# Exploring a minibinder for a DUF559 protein

The target is a DUF559 domain-containing protein from Sphingobacteriaceae, and the sequence shown may be just one of its domains.

Target sequence: MDSKSFRRLQRQEPTPAEMRMWSILRDRRFSGYKFRRQHSIGKYTVDFYCHRLKLVVEVDGKVHDELGQCFYDYERDQWLSSQGIIVVRYENEALLKWCENVTDDLLALIKDIESKE

Starting minibinder, 73 residues: MEEAKKLFEKIKKIKDLDIIDKGLLVAYKMVLKEMKEKRKNGRLIPRDDKEAKKLMDKLYKLYKEVQEKKKNQ

A model of the two together, with the target as the first chain:
Amino acid sequence: MDSKSFRRLQRQEPTPAEMRMWSILRDRRFSGYKFRRQHSIGKYTVDFYCHRLKLVVEVDGKVHDELGQCFYDYERDQWLSSQGIIVVRYENEALLKWCENVTDDLLALIKDIESKE
Amino acid sequence: MEEAKKLFEKIKKIKDLDIIDKGLLVAYKMVLKEMKEKRKNGRLIPRDDKEAKKLMDKLYKLYKEVQEKKKNQ
């Protein structure tokens, strides 16, 4: 990781893809649901969380080159699932280039969740 | 997913723990790549891909075994 990328992460500024997702979700814009940014659940902080749906939405920019980080994400998802929380993770490029595919998929997921309530 | 499964079976037979780690990373990336190609919605891990989840569980289990063995070295 170069120093520019490291400083960006340290300042906790959202990436362009995170900004795109937030613009979709904020202010109840997505089907009227309230999503919170950078929300803490247990020992983990998640990108976006809707309590009503028990739904975590994550934006992930790259496949990690370090095995421990790859499986840290796997462990987090397994733990969140054990708490009844659904996790969906979207790639940066999908949000930046194929945003409609992401919003269509997220809407379909929410409708599936609603059908089981 | 056949390529990732074949690689996993080869990795299980390896004794060098650092080579296992490299193989696990390659297999992990293969699973993600195939899931992405199946689902043009940009999901990294679709919630309903049972075959991918089974393989990820196996990779994770081996990863944990390797980490434990490294502690005992």

The site on the target includes a helical face bearing L67, F71 and Y74, a strand around V88 to E91, and a nearby helix carrying N101 and D105. The binder meets it with its second and third helices and the loop between them.

All structures here come from a model, and binding effects are predicted from them, not measured. Each variant makes its swaps in the best design so far and is compared with that design.

## 1. K29N/R47G

Q: What happens when K29N/R47G removes positive charges from the binder's second helix and loop?

A: The ranking is about unchanged, so the starting design stays. Salt bridges to target D65 and D112 disappear, as does packing against target L109, which suggests these contacts add little in this design.

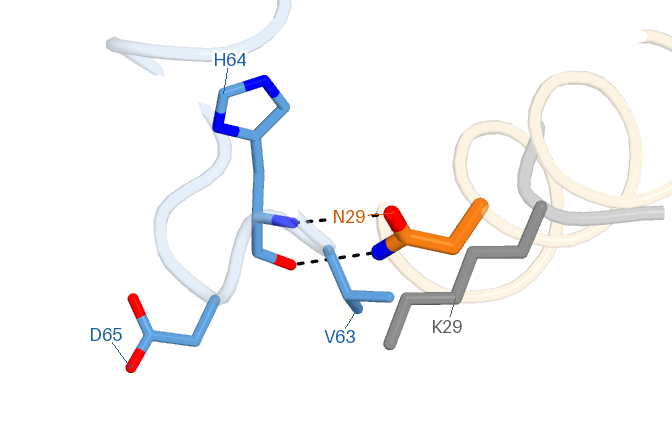
K29N is shown near target V63, H64 and D65, with the old side chain gray, the new one orange and target residues blue. Only one of the repeated predictions is pictured each time, with dashes for its possible hydrogen bonds; a bond that most other predictions lack is treated as absent in the text.

## 2. P46N/R47N

Q: How does the loop fare with two adjacent asparagines, P46N/R47N?

A: This variant ranks higher, and both swaps carry forward. Binder N47 hydrogen-bonds to the backbone of target V87, whereas the arginine reached target L109 and D112. Binder N46 makes no lasting contact, though removing proline may let the loop settle differently.

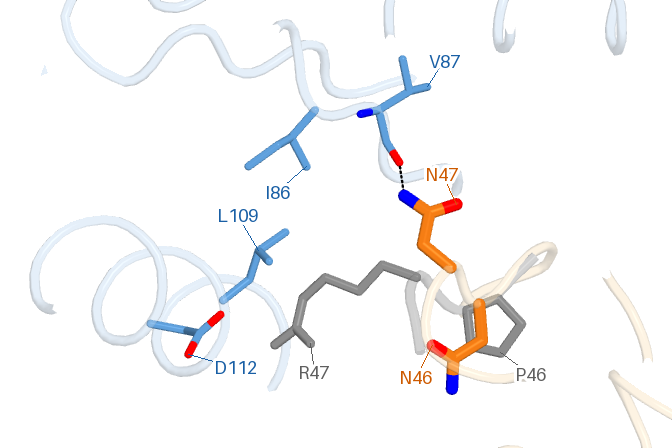
P46N/R47N appears with target I86, V87, L109 and D112.

## 3. G42W/L44E/N72K

Q: What comes of G42W/L44E/N72K, with two swaps in the loop and one at the end of the third helix?

A: Predicted affinity is lower, and the swaps are dropped. Binder W42 trades glycine's backbone hydrogen bond with target E91 for packing against target A94, W98 and N101. Binder E44 forms a salt bridge with target R89 but loses leucine's contacts with target D60 and Y90. Binder K72 stays out of the interface. These mixed changes single out no cause.

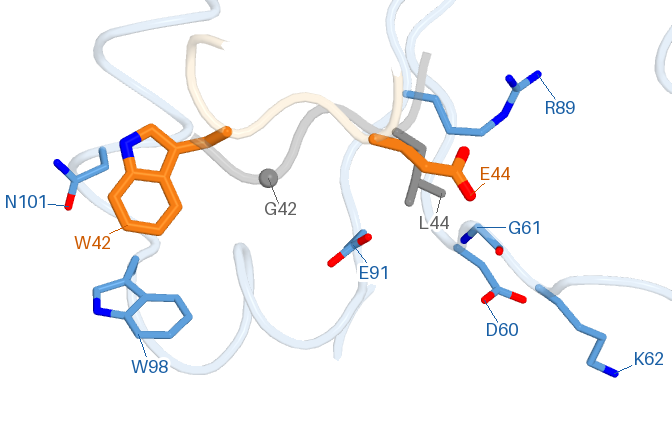
G42W/L44E is drawn with target D60, R89, E91, W98 and N101.

## 4. D18E/I19L/G42W

Q: What if the tryptophan comes with two conservative second-helix swaps, as D18E/I19L/G42W?

A: The modelled interaction gets much stronger, making this the best design so far. Binder positions 18 and 19 have no stable target contact before or after. Binder W42 again gives up the backbone bond to target E91 and rests against target A94 and N101. Nearby, binder I45 gains packing with target V88, and binder N46 bonds to the backbone of target D77.

The broad ring plausibly covers surface that glycine cannot, although it is not tested alone. If so, L44E is the likelier liability in variant 3.

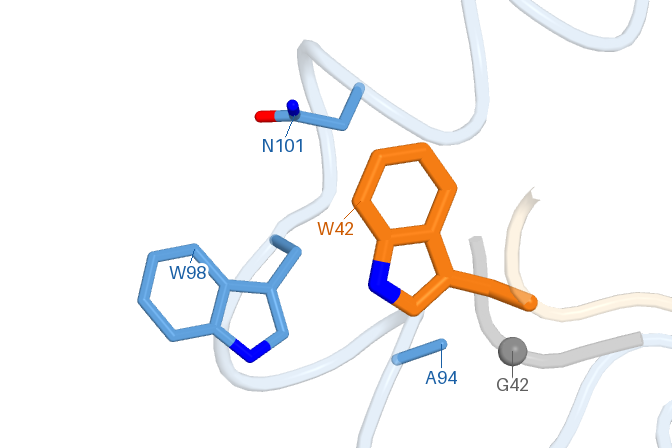
G42W sits beside target A94, W98 and N101.

## 5. N41A/R43M

Q: How does N41A/R43M fare, making both neighbours of the tryptophan nonpolar?

A: It ranks far lower. Binder M43 still touches target V88, Y90 and D105, but lacks arginine's salt bridge to that aspartate and its reach to target L109. Binder A41 also loses contact with target D105. An acidic residue beside a hydrophobic patch probably suits arginine's charged tip and long stem.

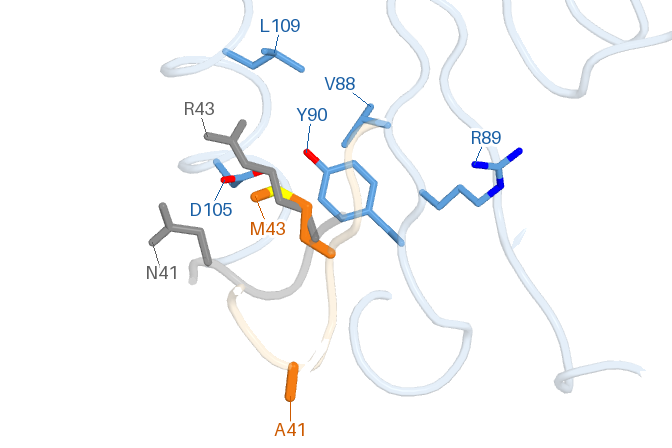
N41A/R43M is shown with target V88, Y90, D105 and L109.

## 6. W42G/N46P/N47S

Q: What follows when W42G/N46P/N47S restores two original loop residues and adds a serine?

A: Predicted affinity falls sharply. Binder G42 recovers its backbone bond to target E91, but the ring's packing is gone. In the best design so far, the two asparagines together hydrogen-bond to target D77, Q78, S81 and V87; proline and serine keep none of this. Either loss could matter.

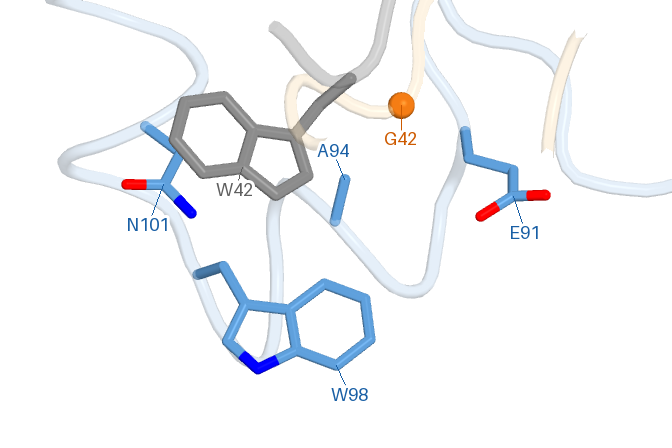
W42G appears near target E91, A94, W98 and N101.

## 7. D21N/K36L/R39D

Q: What does D21N/K36L/R39D do by altering charges along the second helix and into the loop?

A: It is expected to hurt considerably. Binder N21 preserves the contact with target L67, but the salt bridges from binder K36 and R39 to target E91 both vanish. Leucine cannot pair with that glutamate, and aspartate may be repelled by it.

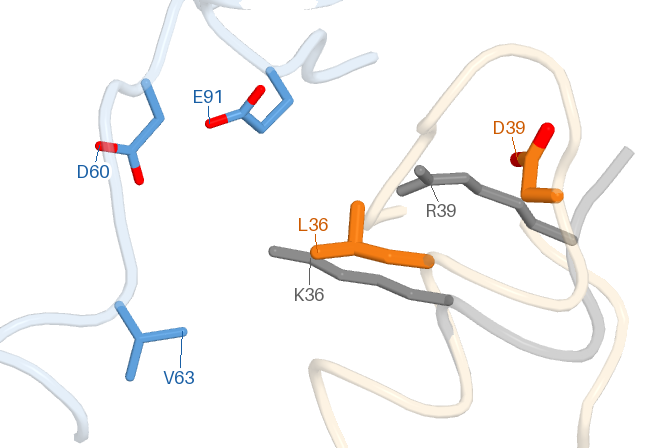
K36L/R39D is drawn alongside target D60, V63 and E91.

## 8. Y28Q/I45R/K64G

Q: What happens when Y28Q/I45R/K64G changes both contacting helices and the loop?

A: The variant ranks much lower. Before the swaps, binder Y28 lies against target C70 and F71, binder I45 touches target V88, and binder K64 pairs with target E75. Afterwards the model cannot place the binder reliably, so there are no trustworthy new contacts to interpret.

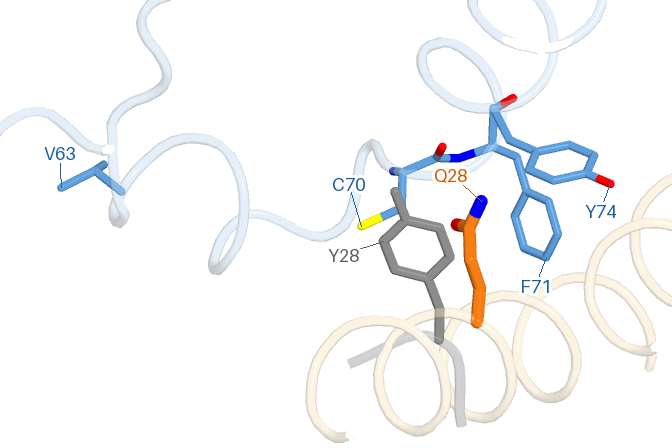
Y28Q is shown with target V63, C70, F71 and Y74.

## 9. W42G/L44K

Q: How does the loop respond to a glycine and a lysine, W42G/L44K?

A: The modelled interaction gets far weaker. Binder K44 adds a salt bridge to target D60 and keeps the backbone bond to target R89. However, the tryptophan's packing disappears, and binder R39 lets go of target E91. The added charge pair apparently does not cover these losses.

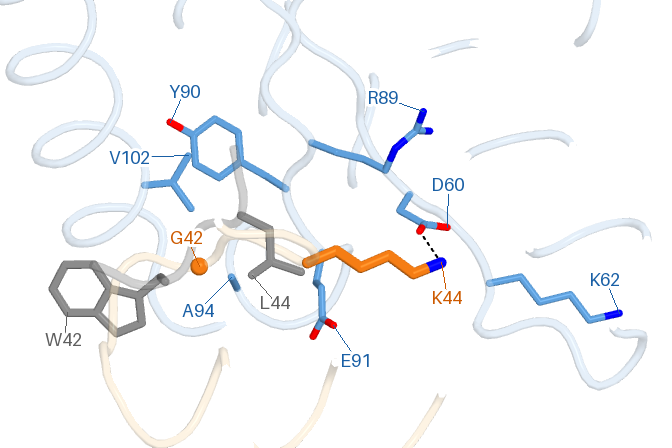
W42G/L44K appears among target D60, R89, Y90, E91 and A94.

## 10. R39E/R43N

Q: What results from replacing two loop arginines through R39E/R43N?

A: Predicted affinity is much lower. The salt bridges to target E91 and D105 are lost, and binder N43 bonds to the backbone of target V87 instead. The binder shifts, taking its W42 away from target A94 and N101. The arginines may therefore help keep the loop aligned.

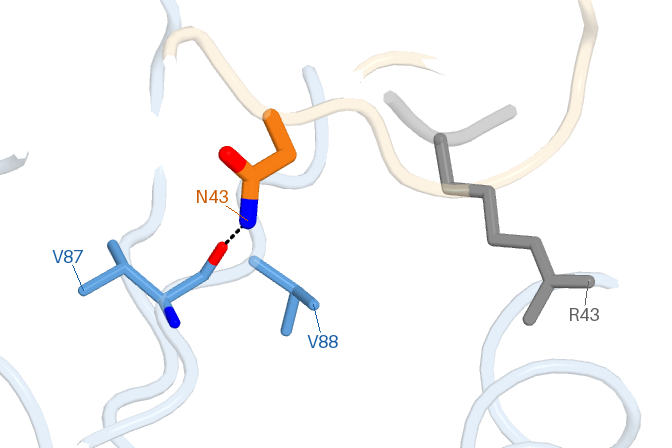
R43N is shown near target V87 and V88, with the old binder overlaid on the new pose.

## 11. L25F/L44Y

Q: What if L25F/L44Y turns a second-helix leucine and a loop leucine into aromatics?

A: The ranking drops a long way. Binder F25 adds target C70 to its contacts, and binder Y44 leans on target R89. Meanwhile, binder K29 loses its salt bridge to target D65, and binder L32 leaves target V63. The bulkier rings may disturb the surrounding fit.

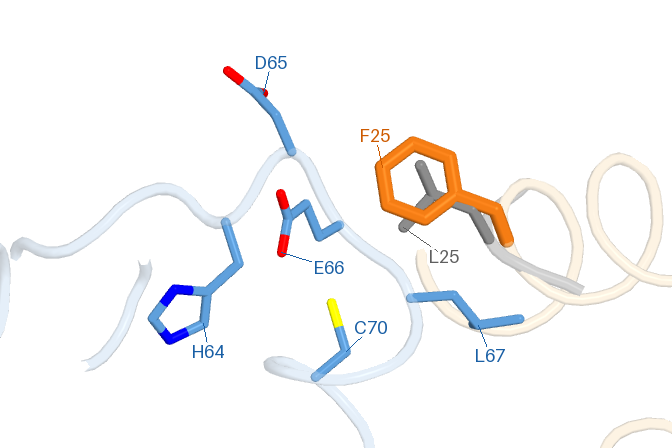
L25F is drawn with target H64, D65, L67 and C70.

## 12. R39K/Y63F

Q: How do two conservative swaps in the loop and third helix, R39K/Y63F, turn out?

A: The pair ranks lower. Binder F63 retains tyrosine's packing with target L67 and F71 and adds target G68. Binder K39, though still positive, does not hold target E91. Arginine's longer reach and broader charged group may matter here, but an effect of the missing tyrosine hydroxyl cannot be excluded.

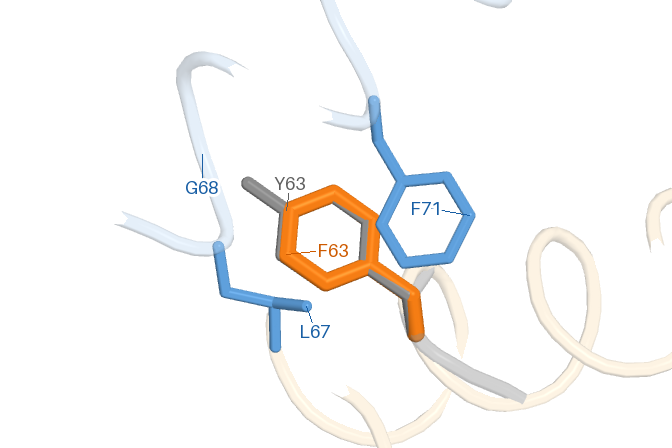
Y63F sits by target L67, G68 and F71.

## 13. Y28F/K36N/L44F

Q: What is the effect of Y28F/K36N/L44F, spanning the second helix and loop?

A: These swaps are expected to hurt substantially. Binder F28 still meets target C70 and F71, and binder F44 keeps the backbone bond to target R89. The short, neutral binder N36 only grazes target E91, which binder R39 also releases. Lost charge pairing is a plausible cause.

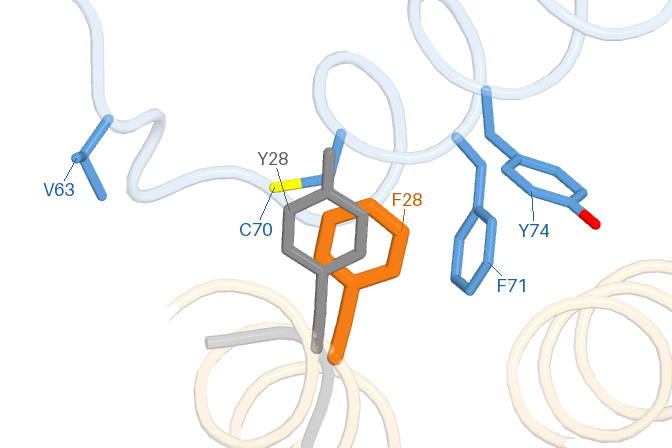
Y28F appears with target V63, C70, F71 and Y74.

## 14. W42G/N46P/N47K

Q: Where does W42G/N46P/N47K land, with lysine in place of variant 6's serine?

A: It ranks far below the best design so far. Binder K47 finds no lasting partner, and the tryptophan packing and asparagine hydrogen bonds are again missing. Binder L44 regains packing with target D60, R89 and E91, seemingly without making up the difference.

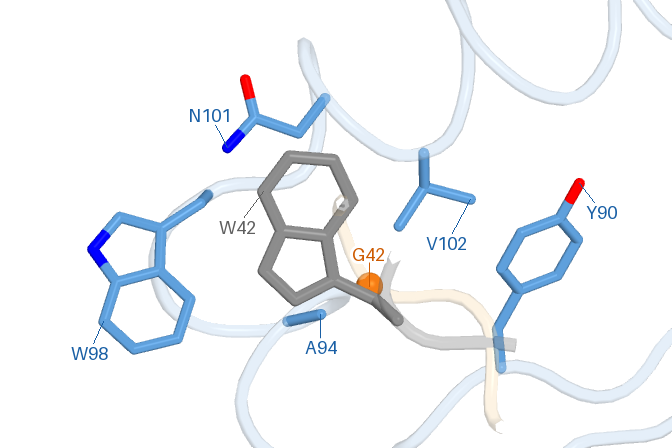
W42G is shown beside target Y90, A94, W98 and N101.

## 15. W42Q/K64H

Q: What happens with W42Q/K64H, placing glutamine in the loop and histidine in the third helix?

A: The modelled interaction weakens greatly. Binder Q42 merely brushes the area around target A94 where the ring rested. Binder H64, shorter than lysine and usually uncharged, loses the salt bridge to target E75. Both swaps may contribute.

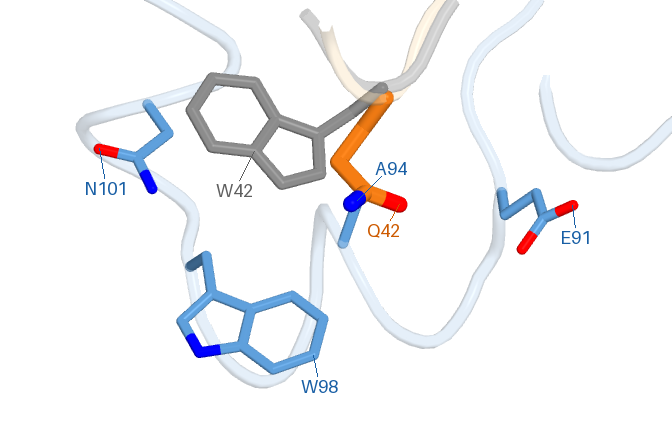
W42Q is drawn near target E91, A94, W98 and N101.

## 16. L44A/D57R

Q: How does L44A/D57R fare, trimming a loop side chain and reversing a third-helix charge?

A: Predicted affinity is far lower. Binder A44 maintains the backbone bond to target R89, but binder R57 loses aspartate's hydrogen bonds to target Y74. Loop contacts with target D77 and V88 also slip away, so the cost could arise in either region.

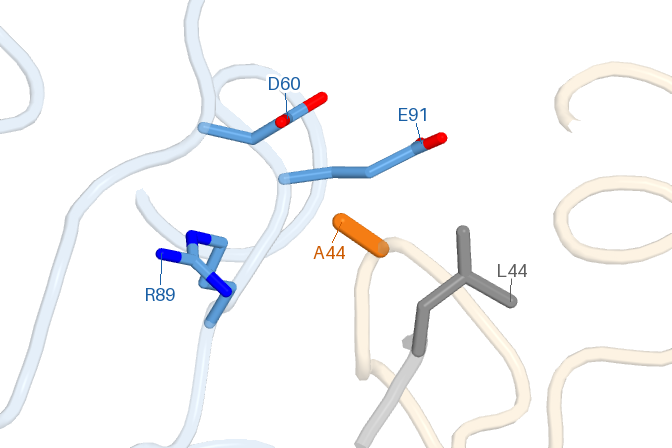
L44A appears with target D60, R89 and E91, the old binder superimposed on the new pose.

## 17. K29L/L44W

Q: What comes of K29L/L44W, with leucine in the second helix and another tryptophan in the loop?

A: This variant ranks much lower. Binder L29 cannot form lysine's salt bridge to target D65. Binder W44 lies against target R89, while binder L32 and R39 lose hold of target V63 and E91, respectively. Since variant 1 tolerates losing the same lysine, these indirect losses may matter more.

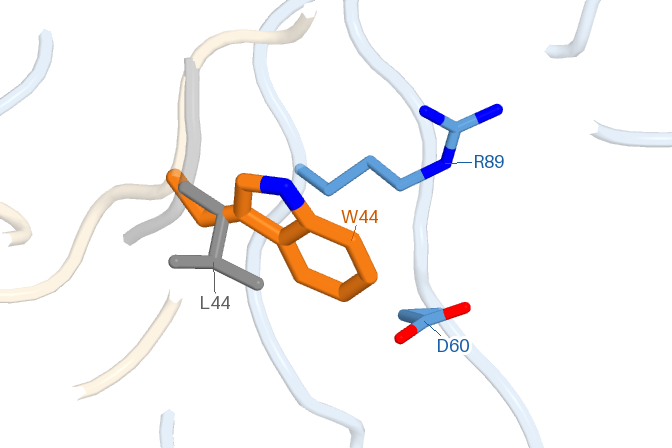
L44W is shown next to target D60 and R89.

## The resulting design

The best design overall is variant 4, which carries D18E/I19L/G42W/P46N/R47N relative to the start. It ranks far higher than the starting binder, and its interface is predicted with confidence.

Final sequence: MEEAKKLFEKIKKIKDLELIDKGLLVAYKMVLKEMKEKRKNWRLINNDDKEAKKLMDKLYKLYKEVQEKKKNQ

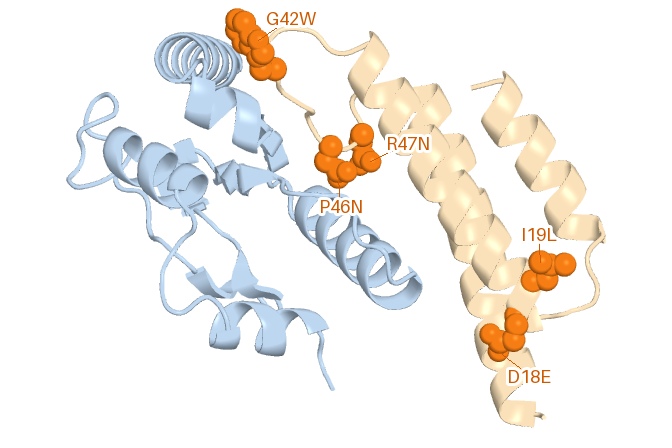
The whole final complex shows the target in pale blue and the binder in pale orange, with side chains that differ from the start as orange spheres.

## What this target wants from a binder

Because every variant combines swaps, preferences at single positions are inferences. The predictions favor a loop that follows the target's strand, with a backbone hydrogen bond from binder position 44 to target R89. Around it, they favor tryptophan at binder 42 against target A94 and N101, arginine at binder 43 spanning target V88, Y90 and D105, and asparagines at binder 46 and 47 for hydrogen bonds around target Q78. Target E91 appears best served by binder K36 and R39 together.

On the helical face, the favored design covers target L67, F71 and Y74 with hydrophobic and aromatic side chains, including binder L24, L25, Y28, Y60 and Y63. Binder D57 and K64 supply polar contacts to target Y74 and E75.

The predictions disfavor variants that remove the positive charges facing target E91 and D105, shrink binder W42, or return proline to binder 46. Leucine remains the safest choice at binder 44, since every variant replacing it ranks lower, even when the new side chain gains a contact.